# Mutations in a nanobody against transaldolase

The nanobody covers a largely hydrophobic surface of a Terrabacteria group transaldolase, made up of a short strand and the loops and helices on either side of it. All structures here are computed rather than measured, as is every verdict on whether a mutation strengthens, weakens or maintains binding.

Target sequence: MIREAVELAKIHKNIIIKIPMTAEGLKAVKVLSSENIKTNITLIFSAGQALLAARAGATYVSPFVGRLDDISTDGMELISEIVDIFNYHNIKSEIIAASIRHPMHVTQAARIGCHIATVPYKVLVQMTKHPLTDRGIEQFLKDWETVPKN

Starting nanobody: QVQLVESGGGLVQPGGSLRLSCAASGFIFRNFAMNWVRQPPGKGLEWVSGIDSDDGSTTYADSVEGRFTIIRDNDKKMVYLQMTSLKTEDTAVYYCALEAVLILNSPGNLGLMEGQGTQVTVSS

This is the structural model for those sequences.
């Protein structure tokens, strides 16, 4: 894993290596960080995991929202907690909200100061739609048709 | 550079079948969920189907469920959309897309559609 990741980063210098949150993942991140290779530790479900990943040198940490919600835990509260901790201690690692399930997850993450969201394309399309937008577009089209074409 | 090249579109009669292909390059394909999105004539984008990177689970829009099948081949870096029982309402330009990445604290790249799409026309 580590040797393959270093070779891939040399070929594609903008590649960010995804690594799951494990003891072995933390070791890999430390090595890759020493080589100036950007990493993203994924499958984070607690603030302690996020803190360990950041302090191991991860460029990004990816806490999962929807999977926590699935077990009746507020996944967005986890994001908020991580944002607060990182801001308070000036931790440079950036937070990627993952396991996004609906448009409100995205706006909530944005409101609390999360840096990045990985958004399923279905959710992205849902975010572009609003009934009042549709009614406004209909009215603009009606108004345009009343403009004289001289 | 991320490249997605769609192909396999064409003219087909209602009730017919068609298989779309998407060739991917320039990124670690197995790490990304892949999607099909379509744009019917004169309308906005409509999400069609997605396939997860982790467990290969699939999702479908209600309008195509039971008729369309999304498939990925990580070794060949390909995504397919097997379409059956085609209807005139399926007429659209079909695009292959990655999951979106929103940079919330600065202007940045979204995971937008990178390909030119492939035209599917369902007509008598």
């Amino acid at each position: 894993m580590i040797r393959e990741a270093v070779e891939l980063a040399k070929i594609h210098k903008n590649i960010i290596i995804k690594i799951p949150m494990t003891a072995e993942g933390l070791k890999a991140v430390k090595v890759l960080s020493s080589e100036n290779i950007k990493t993203n530790i994924t499958l984070i479900f607690s603030a302690g995991q996020a803190l360990l990943a950041a302090r191991a040198g991860a460029t990004y940490v990816s806490p999962f929202v929807g999977r926590l919600d699935d077990i009746s835990t507020d996944g967005m509260e986890l994001i908020s907690e991580i944002v607060d901790i990182f801001n308070y201690h000036n931790i440079k690692s950036e937070i990627i909200a993952a396991s996004i399930r609906h448009p409100m997850h995205v706006t909530q993450a944005a409101r609390i100061g999360c840096h990045i969201a990985t958004v399923p394309y279905k959710v992205l399309v849902q975010m572009t739609k609003h009934p009042l937008t549709d009614r406004g577009i209909e009215q603009f089209l009606k108004d345009w048709e009343t403009v004289p074409k001289n | 550079q991320v490249q997605l090249v769609e192909s396999g579109g064409g003219l087909v009669q209602p009730g017919g079948s068609l298989r779309l292909s998407c060739a991917a390059s320039g990124f670690i394909f197995r790490n990304f969920a892949m999607n099909w999105v379509r744009q019917p004539p004169g309308k906005g984008l409509e999400w069609v189907s997605g396939i997860d990177s982790d467990d290969g689970s699939t999702t479908y829009a209600d309008s195509v469920e039971g008729r369309f099948t999304i498939i990925r081949d990580n070794d060949k870096k390909m995504v397919y959309l097997q379409m059956t029982s085609l209807k005139t309402e399926d007429t659209a330009v079909y695009y292959c897309a990655l999951e979106a990445v929103l940079i919330l604290n600065s202007p940045g790249n979204l995971g937008l559609m990178e390909g030119q799409g492939t035209q599917v026309t369902v007509s008598s």

Numbering is sequential along each chain and follows no antibody scheme. In the starting complex, the binder's CDR3 loop runs beside the target strand, with binder A100, L102 and L104 forming backbone hydrogen bonds to target V119, A117 and H115, respectively. Binder framework residues N35, V37, W47 and A97 gather around target Y121. Each variant is compared with the parent sequence, the best design up to that point.

## A100M+L102F

Binder A100 and L102 both pair with the target backbone and rest against target V119. Enlarging them to methionine and phenylalanine is predicted to impair binding, and the parent is kept. The variant cannot be placed reliably on the target. The larger side chains may crowd the paired backbones, but neither mutation can be blamed individually.

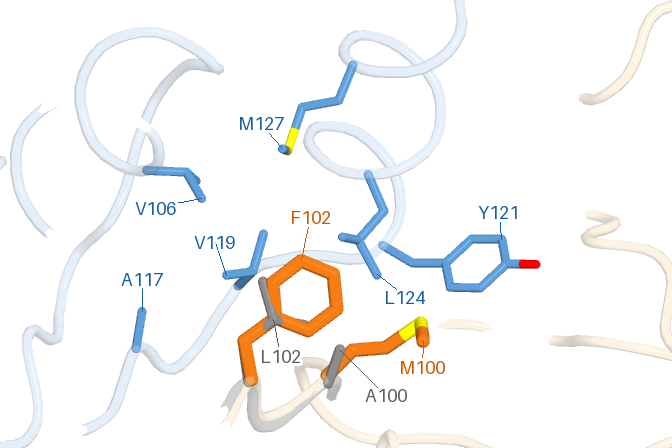
A100M+L102F is shown near target V106, A117, V119, Y121, L124 and M127, with old side chains gray, new ones orange and target residues blue. Each close-up shows one of several predicted models, with close polar atoms joined by dashes; the description keeps to bonds found in a majority of the models.

## D54Y

Binder D54 forms a salt bridge with target R67. With tyrosine here, the nanobody is less likely to bind, by the model, so aspartate stays. No dependable binding geometry emerges, and the loss of charge pairing is only a plausible explanation.

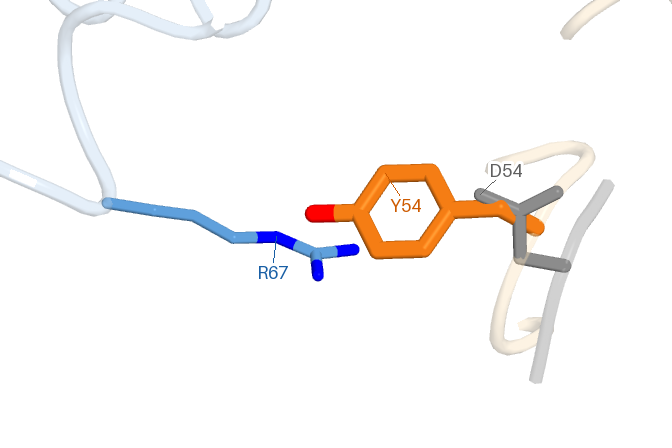
Binder D54Y is shown with target R67.

## N35D+G111N

Binder N35 lies against target Y121, which binder G111 only grazes. Predicted affinity rises with the two mutations, and this variant becomes the parent sequence.

D35 keeps the contact with Y121, while N111 has no consistent target partner. Elsewhere, binder N105 gains a hydrogen bond to target E94 and a backbone hydrogen bond with target H115. The benefit may come indirectly from how CDR3 sits, and it cannot be assigned to either mutation alone.

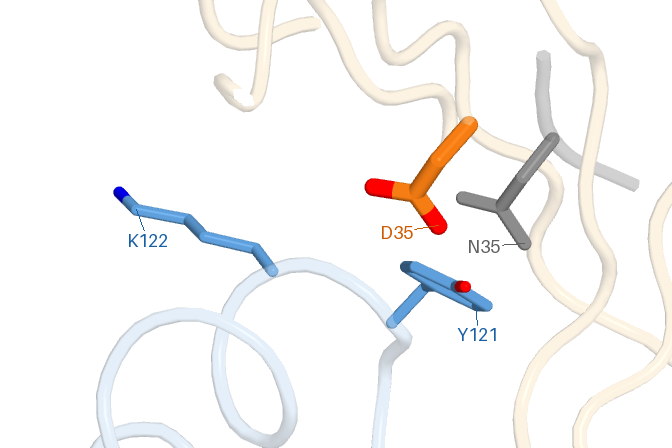
Binder N35D is shown with target Y121 and K122.

## E99Y+L104S

Binder E99 skims target residues T118 through Y121. Binder L104 nestles among target A109, A110, H115 and I116 and bonds to the H115 backbone. The double mutant is predicted to bind far more weakly and is set aside.

Its position on the target is uncertain. A small, polar serine probably cannot fill the hydrophobic site that leucine occupies, although the tyrosine at 99 could also be responsible.

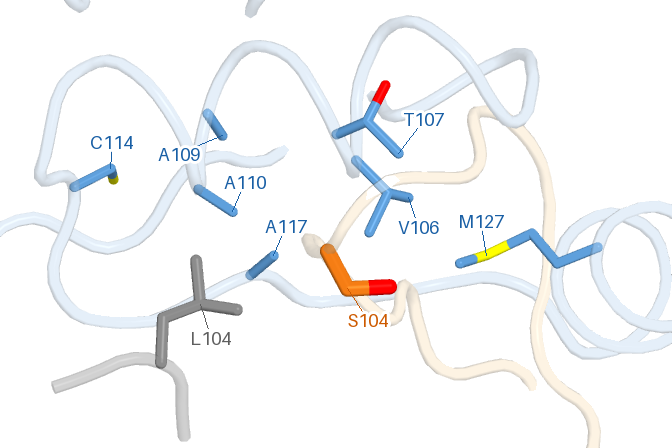
Binder L104S, overlaid on the parent's pose, is shown with target V106, T107, A109, A110, C114, A117 and M127.

## V101P

Binder V101 makes only glancing contact with target I116, A117 and T118. Proline leaves predicted affinity about the same, and the parent is retained.

P101 still brushes I116 and A117. Binder L45 gains a backbone hydrogen bond to target K129, and binder E99 and L110 settle against target Y121 and L124, respectively. However, the hydrogen bonds from binder A100 to target V119 and from binder N105 to target E94 and H115 disappear, so gains and losses may cancel.

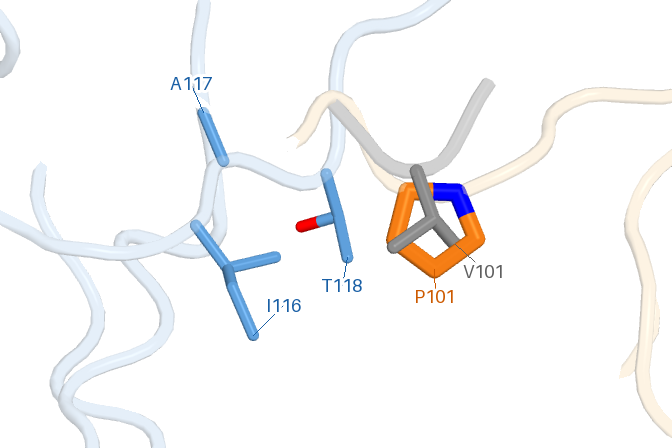
Binder V101P is shown with target I116, A117 and T118.

## I103R

Binder I103 sits against target I116. Arginine at this position is predicted to stabilize the complex and is carried forward.

R103 preserves the I116 contact and adds a salt bridge with target E94. Arginine probably suits this mixed site because its aliphatic stem can cover the isoleucine while its charged tip reaches the glutamate. Farther away, binder N31 gains a backbone hydrogen bond to target K18, also seen in the starting complex, and binder D54 meets target F64.

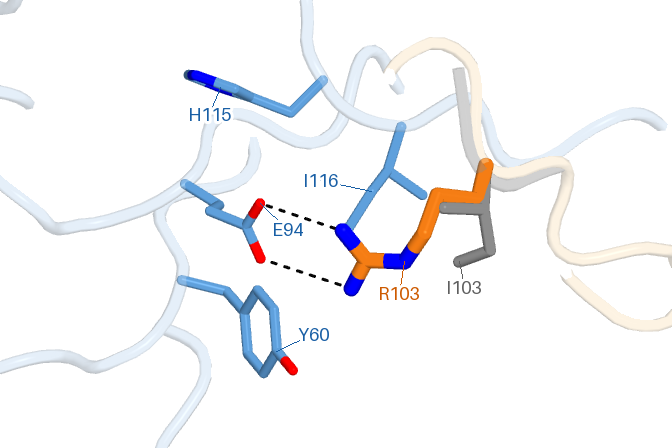
Binder I103R is shown with target Y60, E94, H115 and I116.

## V101T

In the new parent, binder V101 remains at the fringe of target I116, A117 and T118. Threonine has little effect on predicted binding and is not adopted. It touches I116 and A117 lightly, which suggests that this position is exposed enough to accept a hydroxyl in place of a methyl group.

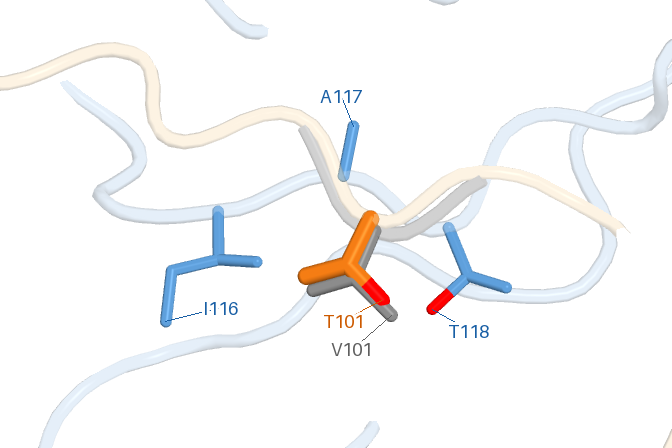
Binder V101T is shown with target I116, A117 and T118.

## N31M

Binder N31, in CDR1, leans on target K18 and hydrogen-bonds to it through the backbone. Predicted affinity falls with methionine, so asparagine remains. M31 loses the hydrogen bond and makes only marginal contact with target I16 and K18. A nonpolar side chain may be less able to hold this loop beside the lysine.

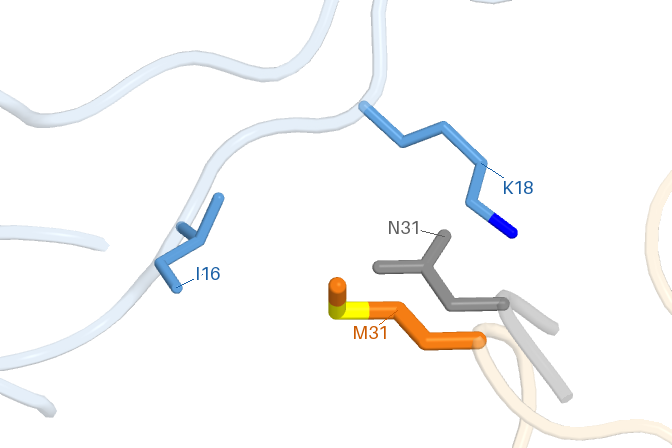
Binder N31M is shown with target I16 and K18.

## V101I

Binder V101 has scant contact with target I116, A117 and T118. The isoleucine variant is about as likely to bind as the parent, by the model, and is not kept. Its longer side chain does pack against T118, but that added surface apparently contributes little.

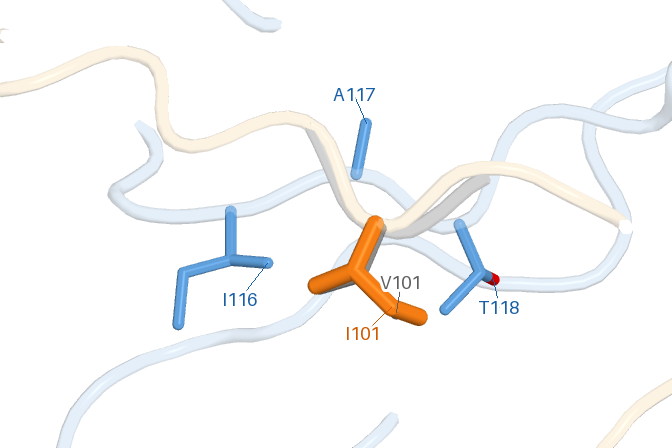
Binder V101I is shown with target I116, A117 and T118.

## N31E

Binder N31 engages target K18 through both packing and a backbone hydrogen bond. With glutamate, predicted affinity holds roughly level, and the parent is unchanged.

E31 stays against K18 without the hydrogen bond. Also lost are binder I28's contact with target I15, binder D52's salt bridge with target R67 and binder S53's hydrogen bond to K18. Attraction between glutamate and lysine may offset these losses, a compensation unavailable to methionine.

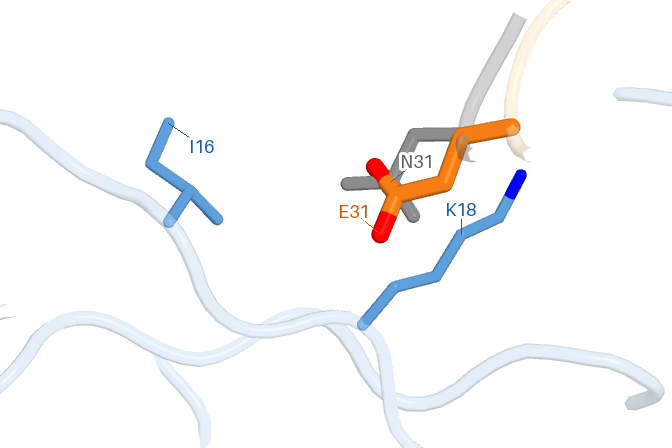
Binder N31E is shown with target I16 and K18.

## L112M

Binder L112 only just reaches target L124. Methionine is predicted to neither improve nor impair binding appreciably, so leucine stays. M112 lies against both Y121 and L124 of the target, but the cost of ordering a more flexible side chain may absorb any gain.

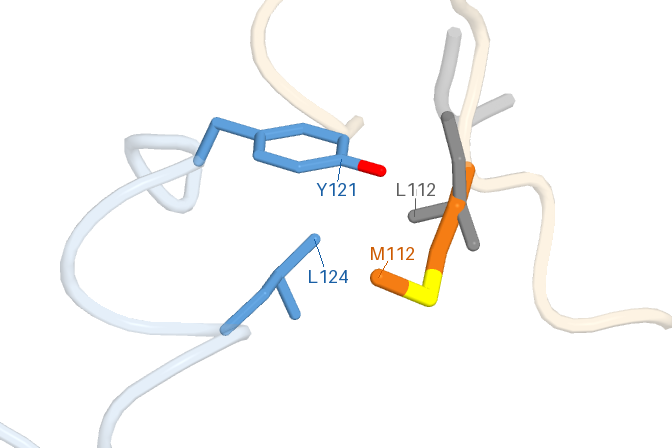
Binder L112M is shown with target Y121 and L124.

## D35Y

Binder D35 is part of the framework surface around target Y121. Tyrosine here is predicted to destabilize the complex and is dropped.

Y35 contacts target P120 as well as Y121, and binder L112 moves against target L124. Meanwhile, binder A100 loses contact with L124 and binder D54 with target F64. The bulky ring may shift the nanobody enough to loosen its fit elsewhere.

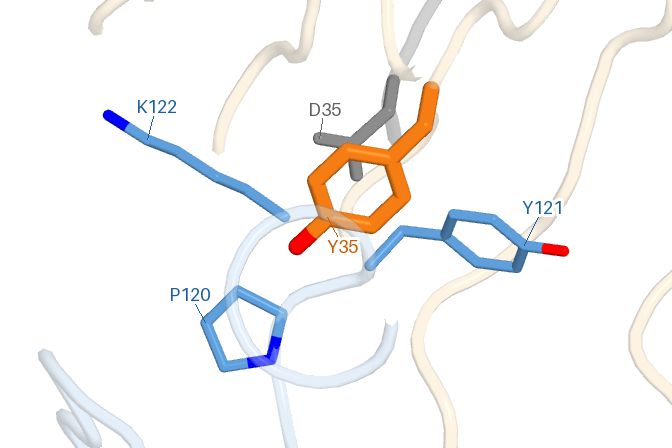
Binder D35Y is shown with target P120, Y121 and K122.

## D35V+L102W

Binder D35 contacts target Y121, while binder L102 rests on target V119 and pairs with the backbone of target A117. Predicted affinity falls sharply when both are mutated, and the parent stands.

V35 still touches Y121. W102 keeps the backbone bond but trades V119 for target V106, L124 and M127. Binder E99 and L112 gain contacts with target T118 and Y121, respectively, whereas binder D52, S53 and D54 lose their polar links to target R67 and K18. Accommodating tryptophan may tilt CDR2 away, though its effect cannot be separated from that of D35V.

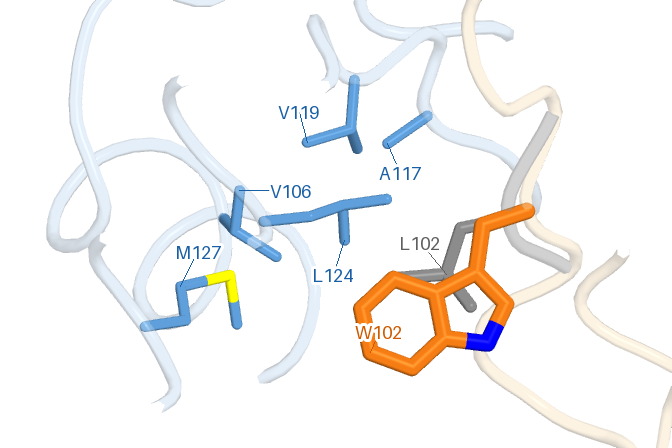
Binder L102W is shown with target V106, A117, V119, L124 and M127.

## L102R

Binder L102 combines a backbone bond to target A117 with nonpolar contact to target V119. The arginine variant is predicted to bind more weakly and is discarded.

R102 retains the bond but not the packing. Binder E99 gains contact with target T118, while binder A100 and N105 lose their packing against target L124 and H115, respectively. A long, charged side chain seems ill suited to this hydrophobic patch.

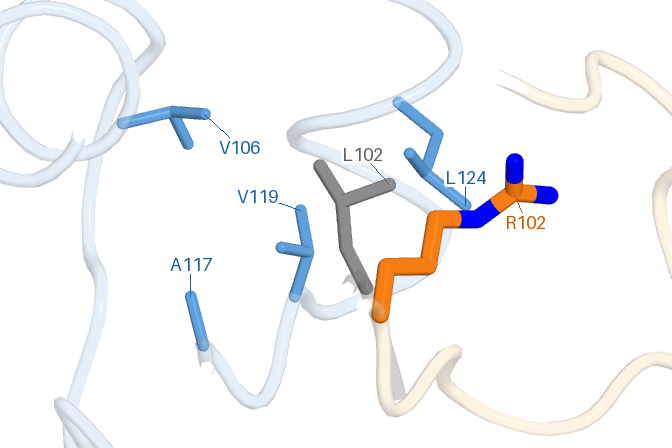
Binder L102R is shown with target V106, A117, V119 and L124.

## E99R

Binder E99 lies in loose contact with target T118, V119 and P120. Reversing its charge makes the nanobody far less likely to bind, by the model, and glutamate is retained.

R99 packs more closely on those same residues, and binder L112 replaces binder A100 against target L124. These contacts do not explain so large a drop. One possibility is that this position cannot easily take extra bulk or lose its negative charge.

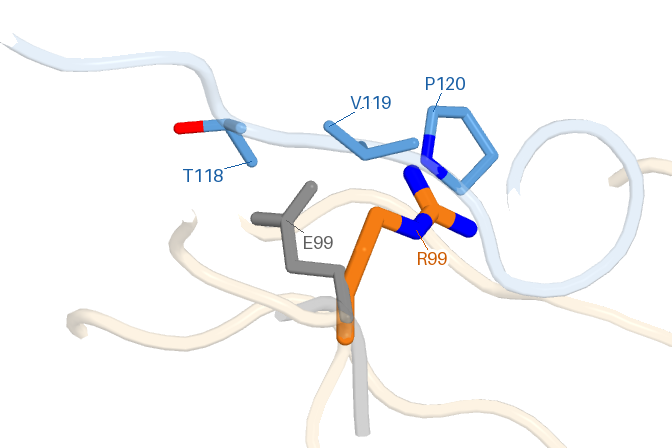
Binder E99R is shown with target T118, V119 and P120.

## N105T

Binder N105 rests against target H115. Predicted binding is essentially unchanged with threonine, which is not carried forward. T105 touches both G113 and H115 of the target, and binder L45 gains a backbone hydrogen bond to target K129. Either small polar residue appears adequate beside this loop.

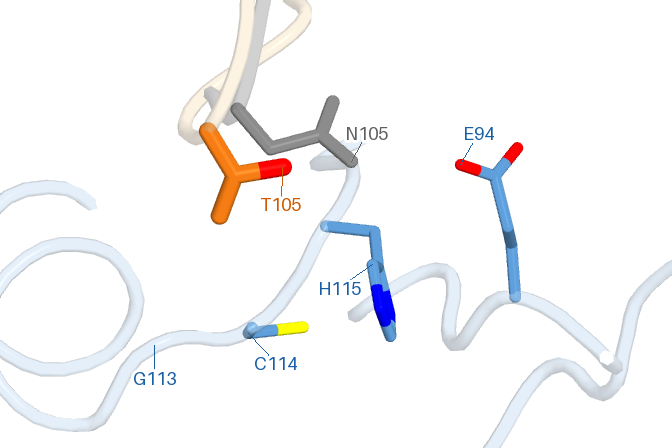
Binder N105T is shown with target E94, G113, C114 and H115.

## V101P

Binder V101 lightly touches target I116, A117 and T118 in the parent, which now contains R103. In this background, proline is predicted to improve binding, and the variant becomes the parent sequence.

P101 itself only brushes I116 and A117. Binder W47 gains contact with target Y121, and binder E99 packs against target P120 and hydrogen-bonds to the Y121 backbone. In exchange, binder D52 loses its salt bridge with target R67, binder D54 its contact with target F64, and binder A100 its backbone bond with target V119.

Proline restricts the backbone and may act by reshaping CDR3. It was neutral before I103R was introduced, so its benefit appears to depend on the surrounding sequence.

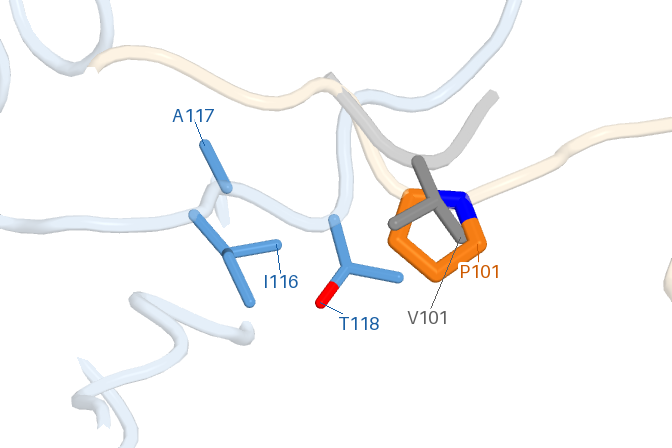
Binder V101P is shown with target I116, A117 and T118.

## N35D+V101P+I103R+G111N

The best design of the series is: QVQLVESGGGLVQPGGSLRLSCAASGFIFRNFAMDWVRQPPGKGLEWVSGIDSDDGSTTYADSVEGRFTIIRDNDKKMVYLQMTSLKTEDTAVYYCALEAPLRLNSPGNLNLMEGQGTQVTVSS

It is predicted to bind far more tightly than the starting nanobody, although confidence in its modelled interface is only moderate.

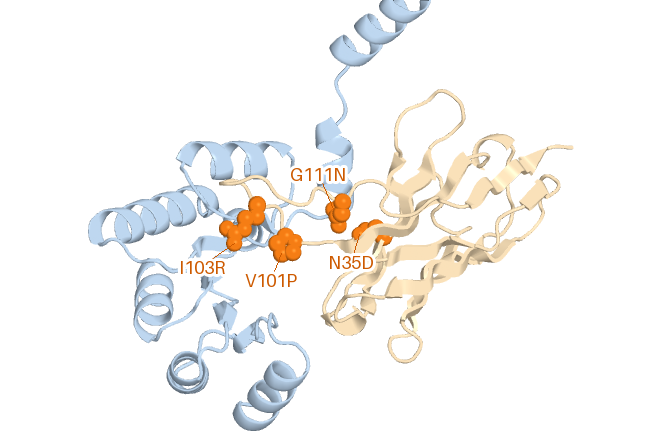
The whole final complex is shown with the target pale blue, the binder pale orange and the side chains that differ from the start as orange spheres.

## What the target wants from a binder

The predictions favor a CDR3 that pairs with the backbone of target H115 and A117 and carries leucine at binder positions 102 and 104. L102 covers target V119, and L104 fills the site around target A109, A110 and C114. Between them, arginine at 103 suits target I116 and E94. Binder position 101 accepts valine, threonine or isoleucine, with proline favored once R103 is present. Position 105 tolerates asparagine or threonine, and 112 leucine or methionine.

Target Y121 is the other focus, surrounded by binder D35, V37, W47, A97, E99 and L112. Here the predictions favor a compact polar residue at 35 and glutamate at 99. At binder position 31, asparagine or glutamate fares better than methionine.

The predictions argue against tyrosine at binder positions 35 and 54 and arginine at 99 and 102. Aromatic residues at 99 or 102 and serine at 104 also look unfavorable, though each was tested only alongside another mutation. Extra local contact from a larger side chain is not enough on its own to raise predicted affinity.